Scientist: The target is plasmid stabilization system protein: MYHVLISKKAKKFLKNLDFKRRARVLKVLETLEENPIPFRLYDMKKLEGMENAYRIRIGKLRITYELHLNDFLIKVRYIGPREGAYK

The starting antibody Fv, numbered sequentially along each chain, is: VH: QVQLVQSGAEVKKPGASVKLSCKASGFTSALLIFSWVRQAPGQGLEWMGEIHLLLDLTNYAQKFQGRVTITADTSTSTAYMELSSLRSEDTAVYYCARLRIYEKPGPNPLYLGIADSWGQGTLVTVSS VL: DIQMTQSPSSLSASVGDKVTITCHASQGISKYLAWYQQKPGKAPKPLIYAASTLLSGVPSRFSGGGSGADYTLTISSLQPEDFATYYCQQVYTDPPTFGQGTKVEIK

A model of the two together, with the target as the first chain:
């Protein structure tokens, strides 16, 4: 089981997101606790130039996170539209 | 499997406050969402509010705004609900519940917060 | 707030009867509806979400339907253990409001 941490910017975005899309994002984060690289469930990719960093696409939204295997941690760095995500 | 254990019954006088606790056992998650629902004797279910642990986000029913405070201790996976300025009509069983996000797949998928685990309820009696 | 009105408020039925409970929302809720069962002295438990999807472990005699503002819960063949009060809840917008309940008595 992995523990999810969320950046201040991503938390603020989620708090201001409409409840339907917020619920969808929260469901994805719930999946990450048990399956930290859910490539069979979601449209995602590994980010180049970063160790164990990933991006999941949810409609027009992107979730960017880092997987810290030794600490059983998932650090969500960004949740938002495409313009703010690293590619 | 999440089990919710609530604090014991309370007897209060009008004008007092009560603070109830609800401990989730089995496993700690940053994604826990607690809600509080009360039920007066012989009456239906009444939603009071919720707290999202990950977001530090609370929402209250307007009826209770100003009298209810919902908090949580993430380290113990415990939610609290405090209701102030108690009246006789606040006599009820107070339930805590854990919300989980359920998905209905399809071309227009739905994502719903459903209270799928409930505590045993705490009776609060307000009498003179 | 979205008001949820259940009908009937109570009913009596025999074992084996088909029972239908309705739930009317004060505006469309796009199938963001759950049904709960509550037995006397117990906490509620969910039966159905998204208007028609049964939760795991719920007997197949329970079914749900509807769209827009009008929804139903059906028990195709009432069993003695189905004596309970049933609540709908909209989860379309905050606050997620409950209906007033429908008490089902078996006699």
């Amino acid at each position: 089981m992995y523990h999810v941490l969320i950046s201040k910017k991503a938390k603020k975005f989620l708090k201001n997101l409409d409840f339907k899309r917020r619920a969808r994002v929260l469901k994805v984060l719930e999946t990450l606790e048990e399956n930290p690289i859910p490539f069979r469930l979601y449209d995602m990719k590994k980010l180049e130039g970063m160790e164990n960093a990933y991006r999941i696409r949810i409609g027009k939204l992107r979730i960017t996170y880092e997987l810290h295997l030794n600490d059983f941690l998932i650090k969500v760095r960004y949740i938002g539209p495409r313009e703010g995500a690293y590619k | 499997q999440v089990q919710l254990v609530q604090s014991g019954a309370e007897v209060k006088k009008p004008g007092a406050s009560v603070k109830l606790s609800c401990k989730a056992s089995g496993f700690t998650s940053a994604l826990l969402i607690f809600s509080w629902v009360r039920q007066a004797p012989g009456q239906g279910l009444e939603w009071m509010g919720e707290i999202h642990l990950l977001l530090d986000l609370t929402n209250y029913a307007q009826k209770f705004q100003g009298r209810v405070t919902i908090t949580a201790d993430t380290s113990t996976s415990t939610a609290y609900m405090e209701l102030s300025s108690l009246r006789s009509e606040d006599t009820a069983v107070y339930y805590c519940a854990r919300l989980r996000i359920y998905e209905k797949p399809g071309p227009n998928p739905l994502y719903l917060g459903i209270a799928d685990s409930w505590g045993q309820g705490t009776l609060v009696t307000v009498s003179s | 707030d979205i008001q949820m009105t259940q009908s009937p408020s109570s009913l009596s039925a025999s074992v084996g009867d088909k029972v239908t409970i309705t739930c009317h929302a004060s505006q469309g809720i796009s199938k963001y509806l759950a049904w709960y069962q509550q037995k006397p002295g117990k906490a509620p438990k969910p039966l159905i979400y998204a208007a028609s999807t049964l939760l795991s472990g719920v007997p197949s005699r329970f079914s749900g339907g509807g769209s827009g503002a009008d929804y139903t819960l059906t028990i195709s063949s009432l069993q003695p253990e189905d004596f309970a009060t049933y609540y709908c809840q909209q989860v379309y917008t905050d606050p997620p409001t409950f209906g007033q309940g429908t008490k089902v008595e078996i006699k």

Colleague: All structures and binding outcomes here are computed predictions, with no assay behind them.

Scientist: Round one puts glutamate in place of Leu31, valine in place of Leu55 and leucine in place of Asp56 in VH, and isoleucine in place of VL Val91. How does binding respond?

Colleague: Predicted binding suffers badly, so the starting design remains the running best. In it, VH Leu31 in CDR-H1 lies against target Leu29, Glu30 and Glu33, while in CDR-H2 Leu55 meets target Leu14 and Asp56 pairs with target Lys11. The variant has no reliable pose. A glutamate beside those target acids may be repelled, but no mutation is isolated.

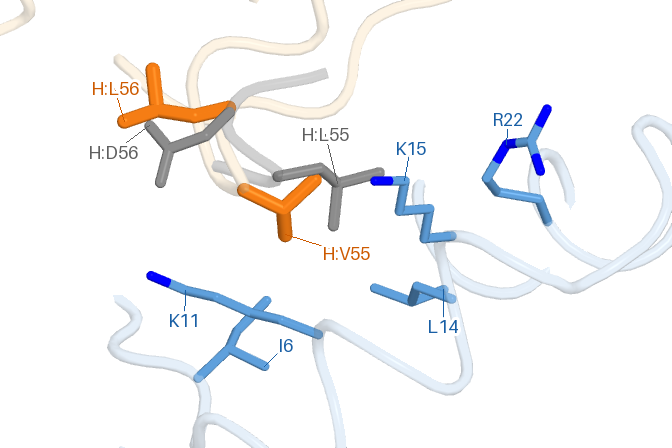
Valine in place of VH Leu55 and leucine in place of VH Asp56 near target Lys11 and Leu14, with old side chains gray, new ones orange and target residues blue. These views use one predicted model apiece and draw its polar contacts as dashes; the text follows the consensus of the predictions, so the two can differ.

Scientist: Take alanine in place of Thr58, phenylalanine in place of Tyr111 and proline in place of Gly113 in VH, with tryptophan in place of VL Tyr32. Enhancing or reducing?

Colleague: Expected to be strongly enhancing, and this becomes the running best. VH Phe111 in CDR-H3 keeps the contacts with target Ala23, Arg24 and Lys27, and VL Trp32 in CDR-L1 still rests on target Lys20. VH Ile101 gains target Leu26, while VH Asp56 loses its salt bridge. Neither VH 58 nor 113 makes steady contact. Proline might stiffen CDR-H3, but the credit belongs to the set.

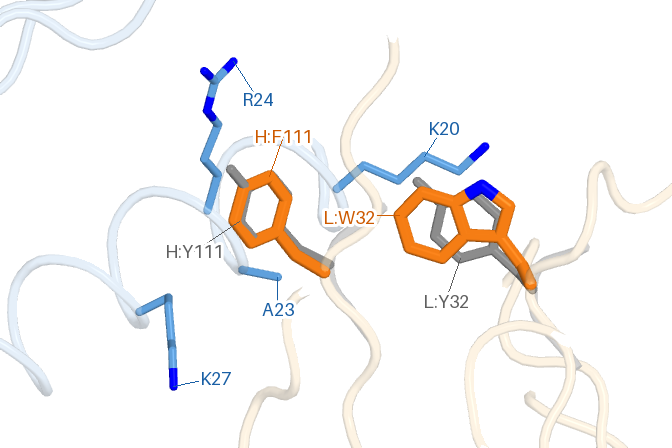
Phenylalanine in place of VH Tyr111 and tryptophan in place of VL Tyr32, with target Lys20, Ala23, Arg24 and Lys27.

Scientist: Does serine in place of VH Ala30 outperform the running best?

Colleague: No, it is predicted to be on par. Alanine only grazes the target, whereas serine hydrogen-bonds to the backbone of target Val4. VH Ile101 loses target Leu26, perhaps offsetting that. We keep alanine.

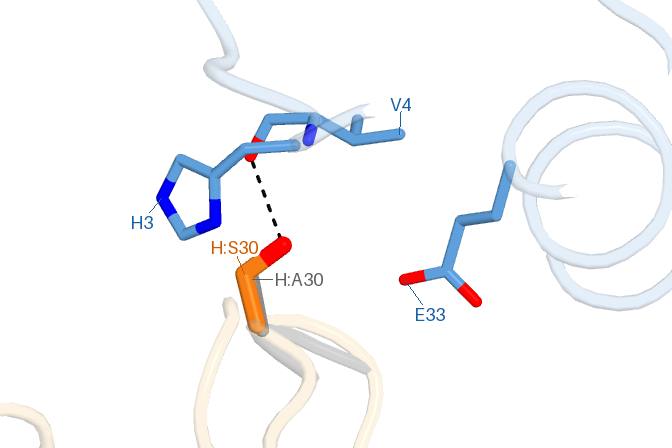
Serine in place of VH Ala30, near target His3, Val4 and Glu33.

Scientist: What is the effect of methionine in place of Leu31, alanine in place of Leu55 and lysine in place of Phe111 in VH, plus valine in place of VL Thr93?

Colleague: Very unfavourable in the model, with no dependable pose. VH Leu55 covers target Lys11, Leu14 and Lys15 in the running best, and alanine is probably too short for that. Lysine at VH 111 could also be repelled by target Arg24 and Lys27.

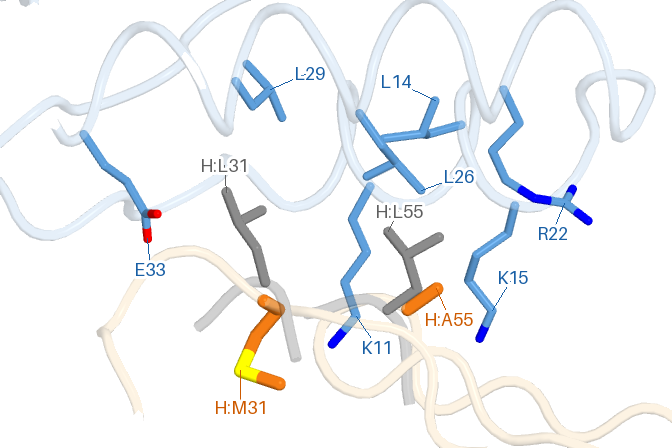
Alanine in place of VH Leu55 and methionine in place of VH Leu31, laid onto the earlier pose near target Leu14 and Leu29.

Scientist: Would lysine in place of VL Pro95 raise or lower affinity?

Colleague: It is expected to raise it, and we carry it forward in the running best. Neither residue at this CDR-L3 position touches the target steadily, so contacts don't explain the gain. Removing proline may let the loop settle differently.

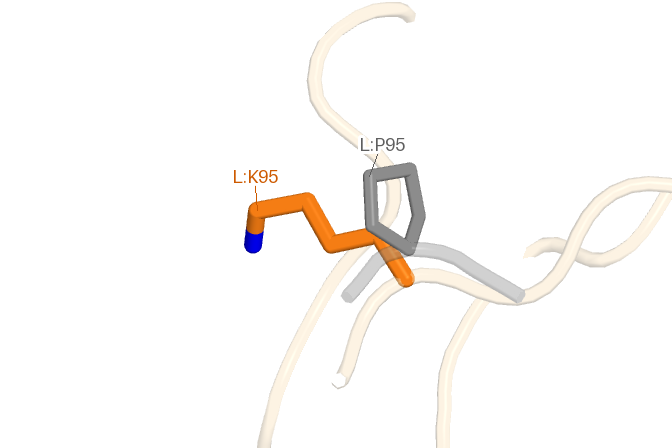
Lysine in place of VL Pro95, with no target residue close enough to draw.

Scientist: Does tyrosine in place of VH Phe111 beat the running best?

Colleague: No, the prediction is level, so phenylalanine stays. The ring keeps its contacts, and the restored hydroxyl hydrogen-bonds to target Arg24. That bond may merely replace one with water.

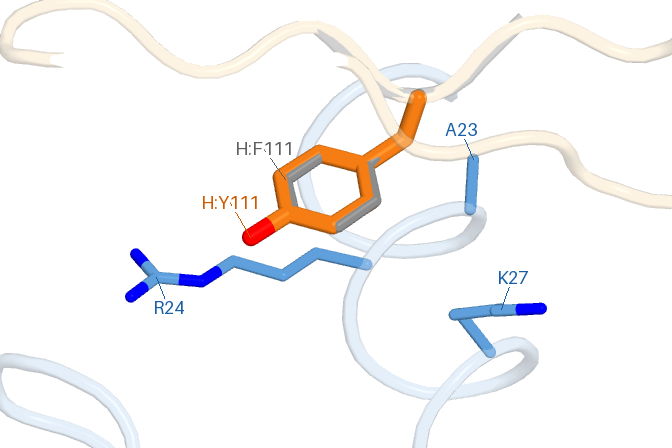
Tyrosine in place of VH Phe111, against target Ala23, Arg24 and Lys27.

Scientist: How about tyrosine in place of Phe27, tyrosine in place of Leu31 and glutamate in place of Leu57 in VH, with tyrosine in place of VL Trp32?

Colleague: Modelled binding suffers greatly. VH Tyr27 adds a hydrogen bond to target Glu33, and VH Tyr31 and VL Tyr32 keep their partners. VH Glu57 trades packing on target Lys15 and Arg22 for a salt bridge with that arginine. VH Leu55 shifts from target Lys11 to Arg22, and VH Ile101 loses target Leu26. The polar gains apparently can't repay the disturbed packing.

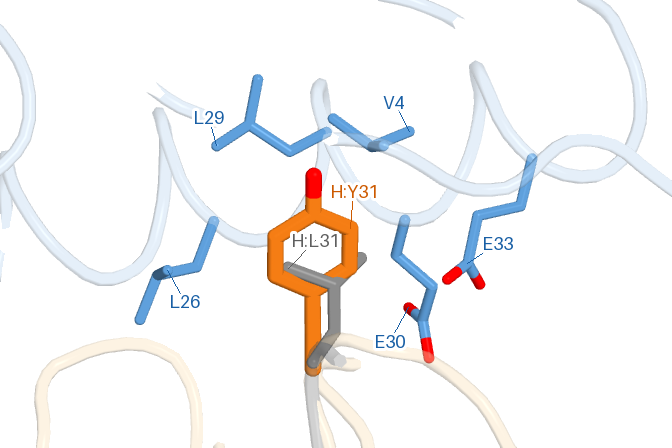
Tyrosine in place of VH Leu31, near target Leu29, Glu30 and Glu33.

Scientist: Is leucine in place of VL Thr93 enhancing or reducing?

Colleague: Expected to be neither, so threonine stays. Both only brush target Phe19, so the greasier side chain seems to have little to bury. The salt bridge from VH Arg100 to target Glu30 disappears without evident cost.

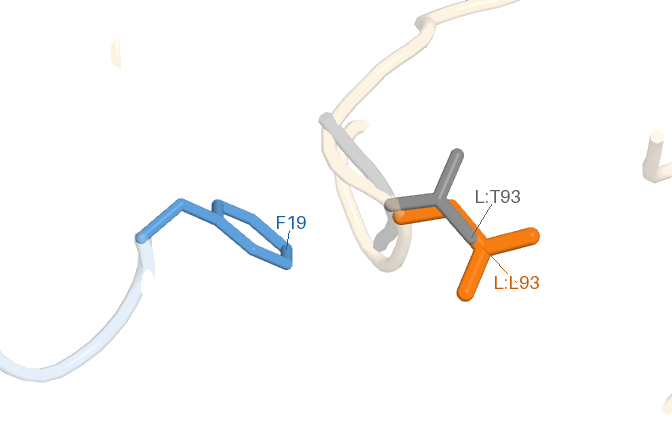
Leucine in place of VL Thr93, beside target Phe19.

Scientist: Is glutamine in place of VH Phe111 an improvement?

Colleague: No, it is computed to perform about equally and isn't kept. Glutamine still lies on target Ala23 and Arg24, though it loses Lys27. A ring appears to be optional here.

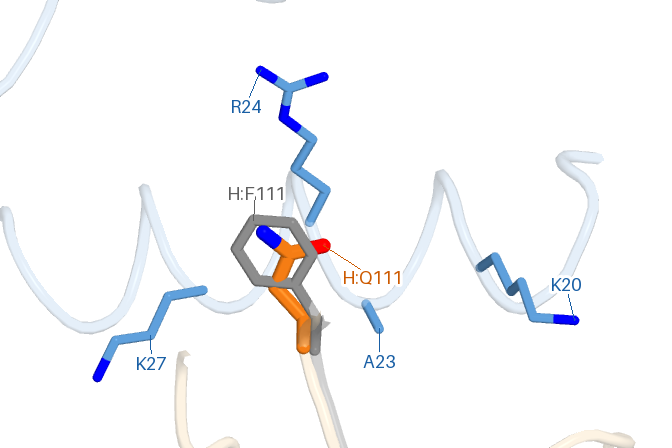
Glutamine in place of VH Phe111, near target Ala23, Arg24 and Lys27.

Scientist: Characterise phenylalanine in place of Leu31, tyrosine in place of Arg98 and serine in place of Ile101 in VH, with glutamate in place of VL Asp94.

Colleague: Predicted binding falls sharply. VH Phe31 reaches further, adding target Val4, Ile6 and Leu26. But VH Ser101 in CDR-H3, while keeping contact and a backbone hydrogen bond with target Lys27, gives up Ala23 and Leu26. The CDR-H2 leucines also lose some contact, while the other two mutations change little locally. Losing isoleucine's nonpolar bulk is a plausible cause, as is crowding by the ring.

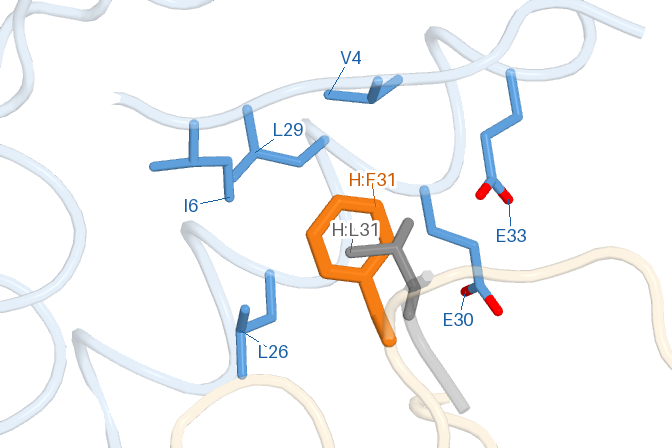
Phenylalanine in place of VH Leu31, among target Val4, Ile6, Leu26 and Leu29.

Scientist: All in VH, take tryptophan in place of Phe27, glycine in place of Leu31, tyrosine in place of Leu55 and tyrosine in place of Phe111. Which way does affinity go?

Colleague: It is expected to drop steeply. VH Trp27 stays on target Met1, and VH Tyr55 adds hydrogen bonds to target Lys15 and Arg22, though VH Leu57 loses Lys15. VH Gly31, lacking a side chain, abandons target Leu29 and Glu30. I suspect that gap, especially as VH Tyr111 alone is neutral.

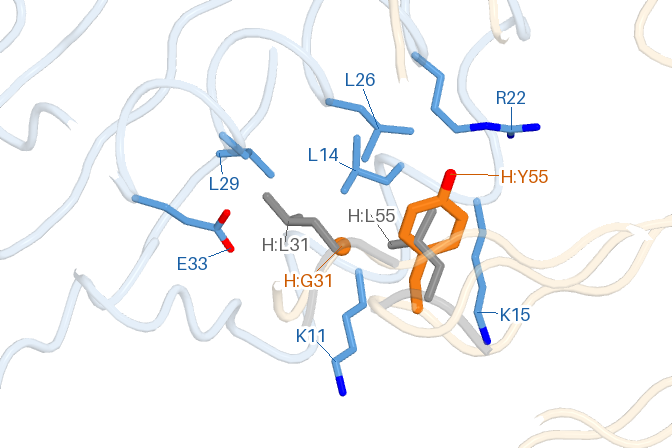
Tyrosine in place of VH Leu55 and glycine in place of VH Leu31, near target Lys15, Arg22 and Leu29.

Scientist: Do valine in place of Phe27, tryptophan in place of Leu55 and lysine in place of Arg100 in VH, with alanine in place of VL Trp32, outperform the running best?

Colleague: No, they are predicted to match it and aren't kept. VH Val27 nearly leaves target Met1, VH Lys100 makes no salt bridge, and VL Ala32 and Tyr92 let go of target Lys20. VH Trp55 covers target Leu14, Lys15 and Arg22, and VH Ile101 gains a backbone hydrogen bond to target Glu30. Either the lost contacts matter little or the gains compensate.

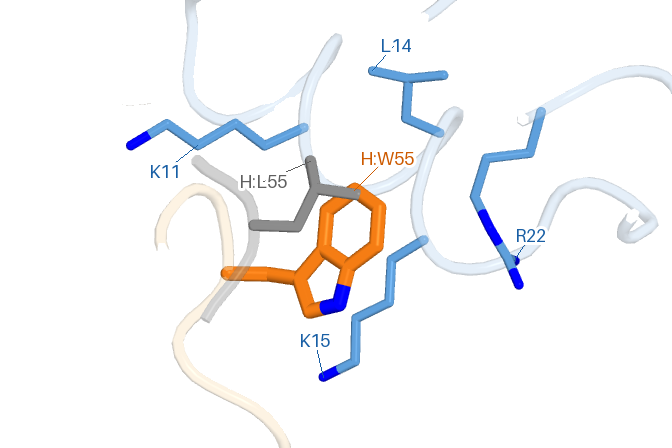
Tryptophan in place of VH Leu55, near target Leu14, Lys15 and Arg22.

Scientist: What happens with tryptophan in place of Leu57, serine in place of Ile101 and glutamate in place of Phe111 in VH, plus leucine in place of VL Asp94?

Colleague: Computed binding is far poorer, and no convincing pose emerges. All of these residues pack against the target in the running best, VL Asp94 on its Phe19. Glutamate might suit target Arg24 and Lys27, but any attraction fails to rescue the combination.

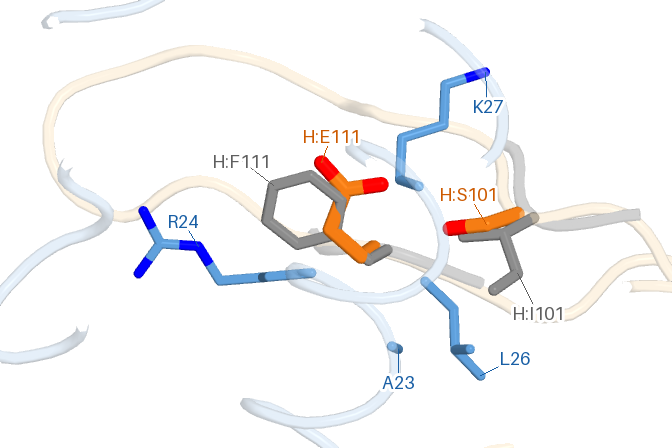
Glutamate in place of VH Phe111 and serine in place of VH Ile101, near target Ala23, Arg24, Leu26 and Lys27.

Scientist: Does histidine in place of VH Phe27 strengthen or weaken binding?

Colleague: Neither is expected, so phenylalanine stays. The smaller, more polar ring still rests on target Met1, suggesting an undemanding contact.

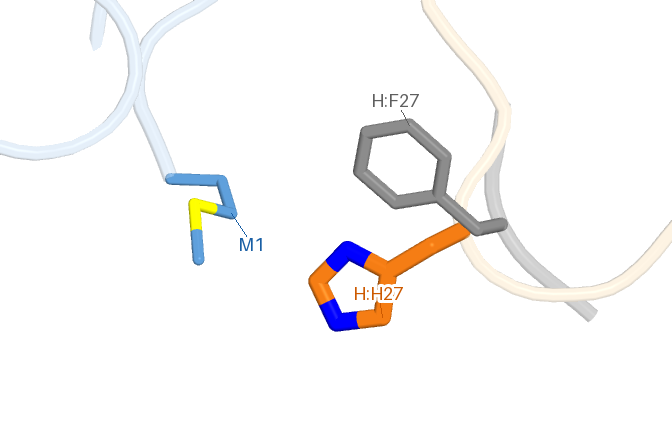
Histidine in place of VH Phe27, beside target Met1.

Scientist: Consider asparagine in place of VH Lys104 and, in VL, asparagine in place of Lys31, tyrosine in place of Trp32 and serine in place of Thr93. Is that ahead of the running best?

Colleague: No, it is modelled as comparable, and we keep none of it. The asparagines, like the lysines, make no steady contact. VL Tyr32 still meets target Lys20, VL Ser93 skims target Phe19, and VH Ile101 loses target Leu26. Either ring seems adequate at VL 32.

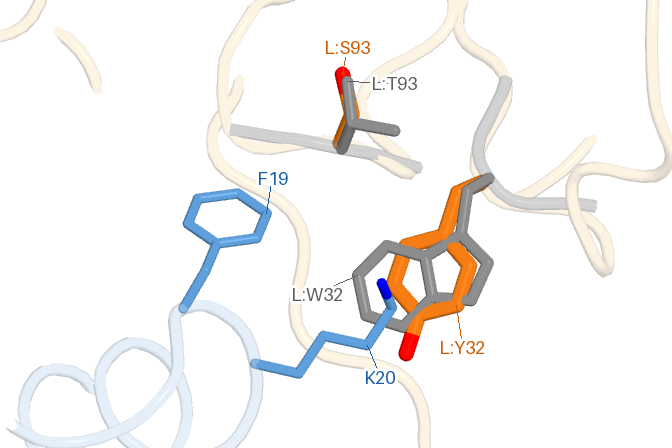
Tyrosine in place of VL Trp32 and serine in place of VL Thr93, near target Phe19 and Lys20.

Scientist: What does tyrosine in place of VH Lys104 do?

Colleague: Predicted binding is essentially unaltered, so lysine stays. Neither side chain at this CDR-H3 position engages the target steadily.

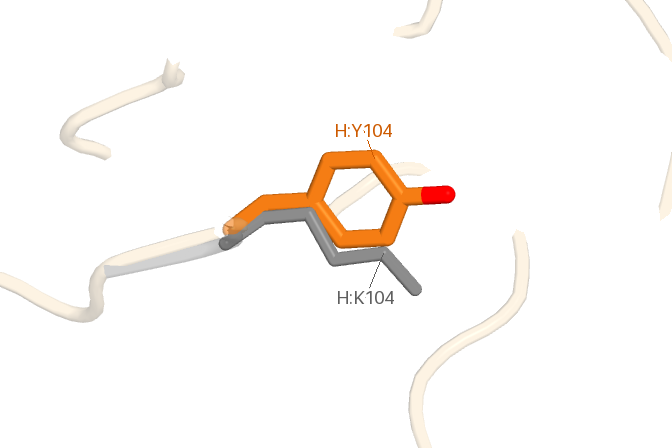
Tyrosine in place of VH Lys104, with no target residue close enough to draw.

Scientist: Are glutamate in place of Ala30, tyrosine in place of Leu55 and isoleucine in place of Leu57 in VH, with tyrosine in place of VL Thr93, enhancing or reducing?

Colleague: Expected to be strongly reducing. VH Glu30 pairs with target Lys11, and VH Tyr55 leaves that lysine and hydrogen-bonds to target Arg22, which VH Ile57 no longer touches. VL Tyr93 hardly engages. In CDR-H3, Arg100 loses its salt bridge and Ile101 loses target Leu26. The new polar pairings may come at the expense of the overall fit.

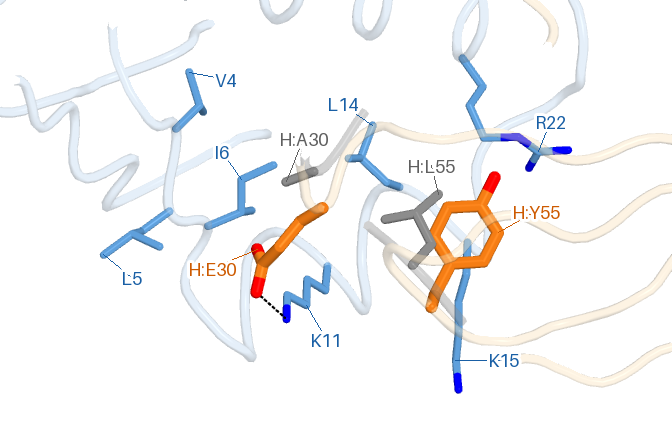
Tyrosine in place of VH Leu55 and glutamate in place of VH Ala30, near target Lys11, Lys15 and Arg22.

Scientist: With arginine in place of Phe27, arginine in place of Ser29 and asparagine in place of Asp56 in VH, and methionine in place of VL Asp94, does the variant outperform the running best?

Colleague: No, it is predicted to underperform. VH Arg27 keeps target Met1, VL Met94 keeps target Phe19, and VH Asn56 remains marginal. VH Arg29 forfeits serine's hydrogen bond to target Glu33, and neither arginine pairs with that acid. The lost bond may contribute.

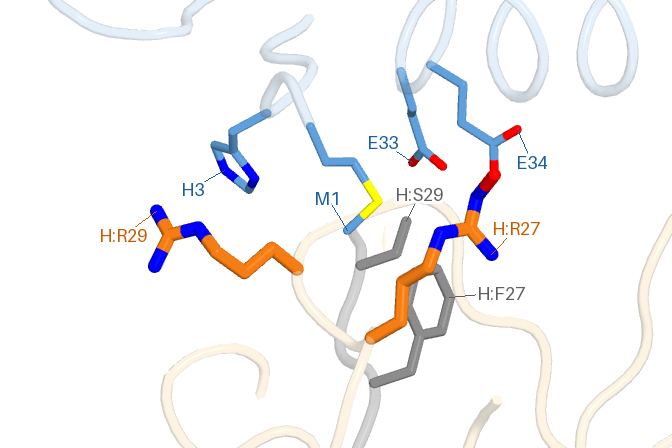
Arginine in place of VH Phe27 and of VH Ser29, near target Met1 and Glu33.

Scientist: Which design comes out best overall?

Colleague: The round-five design, predicted to bind far better than the start, with a confidently modelled interface. It carries VH Ala58, Phe111 and Pro113, and VL Trp32 and Lys95: VH: QVQLVQSGAEVKKPGASVKLSCKASGFTSALLIFSWVRQAPGQGLEWMGEIHLLLDLANYAQKFQGRVTITADTSTSTAYMELSSLRSEDTAVYYCARLRIYEKPGPNPLFLPIADSWGQGTLVTVSS VL: DIQMTQSPSSLSASVGDKVTITCHASQGISKWLAWYQQKPGKAPKPLIYAASTLLSGVPSRFSGGGSGADYTLTISSLQPEDFATYYCQQVYTDKPTFGQGTKVEIK

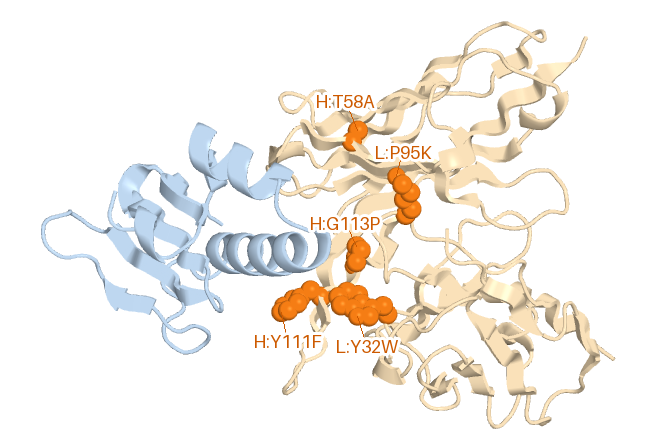
The final complex, target pale blue and binder pale orange, with side chains that differ from the start as orange spheres.

Scientist: What does this target want from a binder?

Colleague: The predictions favor nonpolar side chains laid along its helices, including the carbon stems of its charged residues. That means VH Leu31 on target Leu29, Glu30 and Glu33, VH Leu57 on target Lys15 and Arg22, and VH Ile101 on target Ala23, Leu26 and Lys27. Every variant replacing one of these fares far worse, though always alongside other mutations. VH Leu54 covers target Ile6, and VH 55 seems to suit leucine or tryptophan against target Leu14. VH Ser29 and VL Asp94 look worth keeping.

VH 27, VH 111, VL 32 and VL 93 are more forgiving, and a residue off the interface, such as VL 95, can still help. The predictions argue against shrinking the central hydrophobic side chains or swapping them for charges, and an added hydrogen bond or salt bridge is no promise of tighter binding.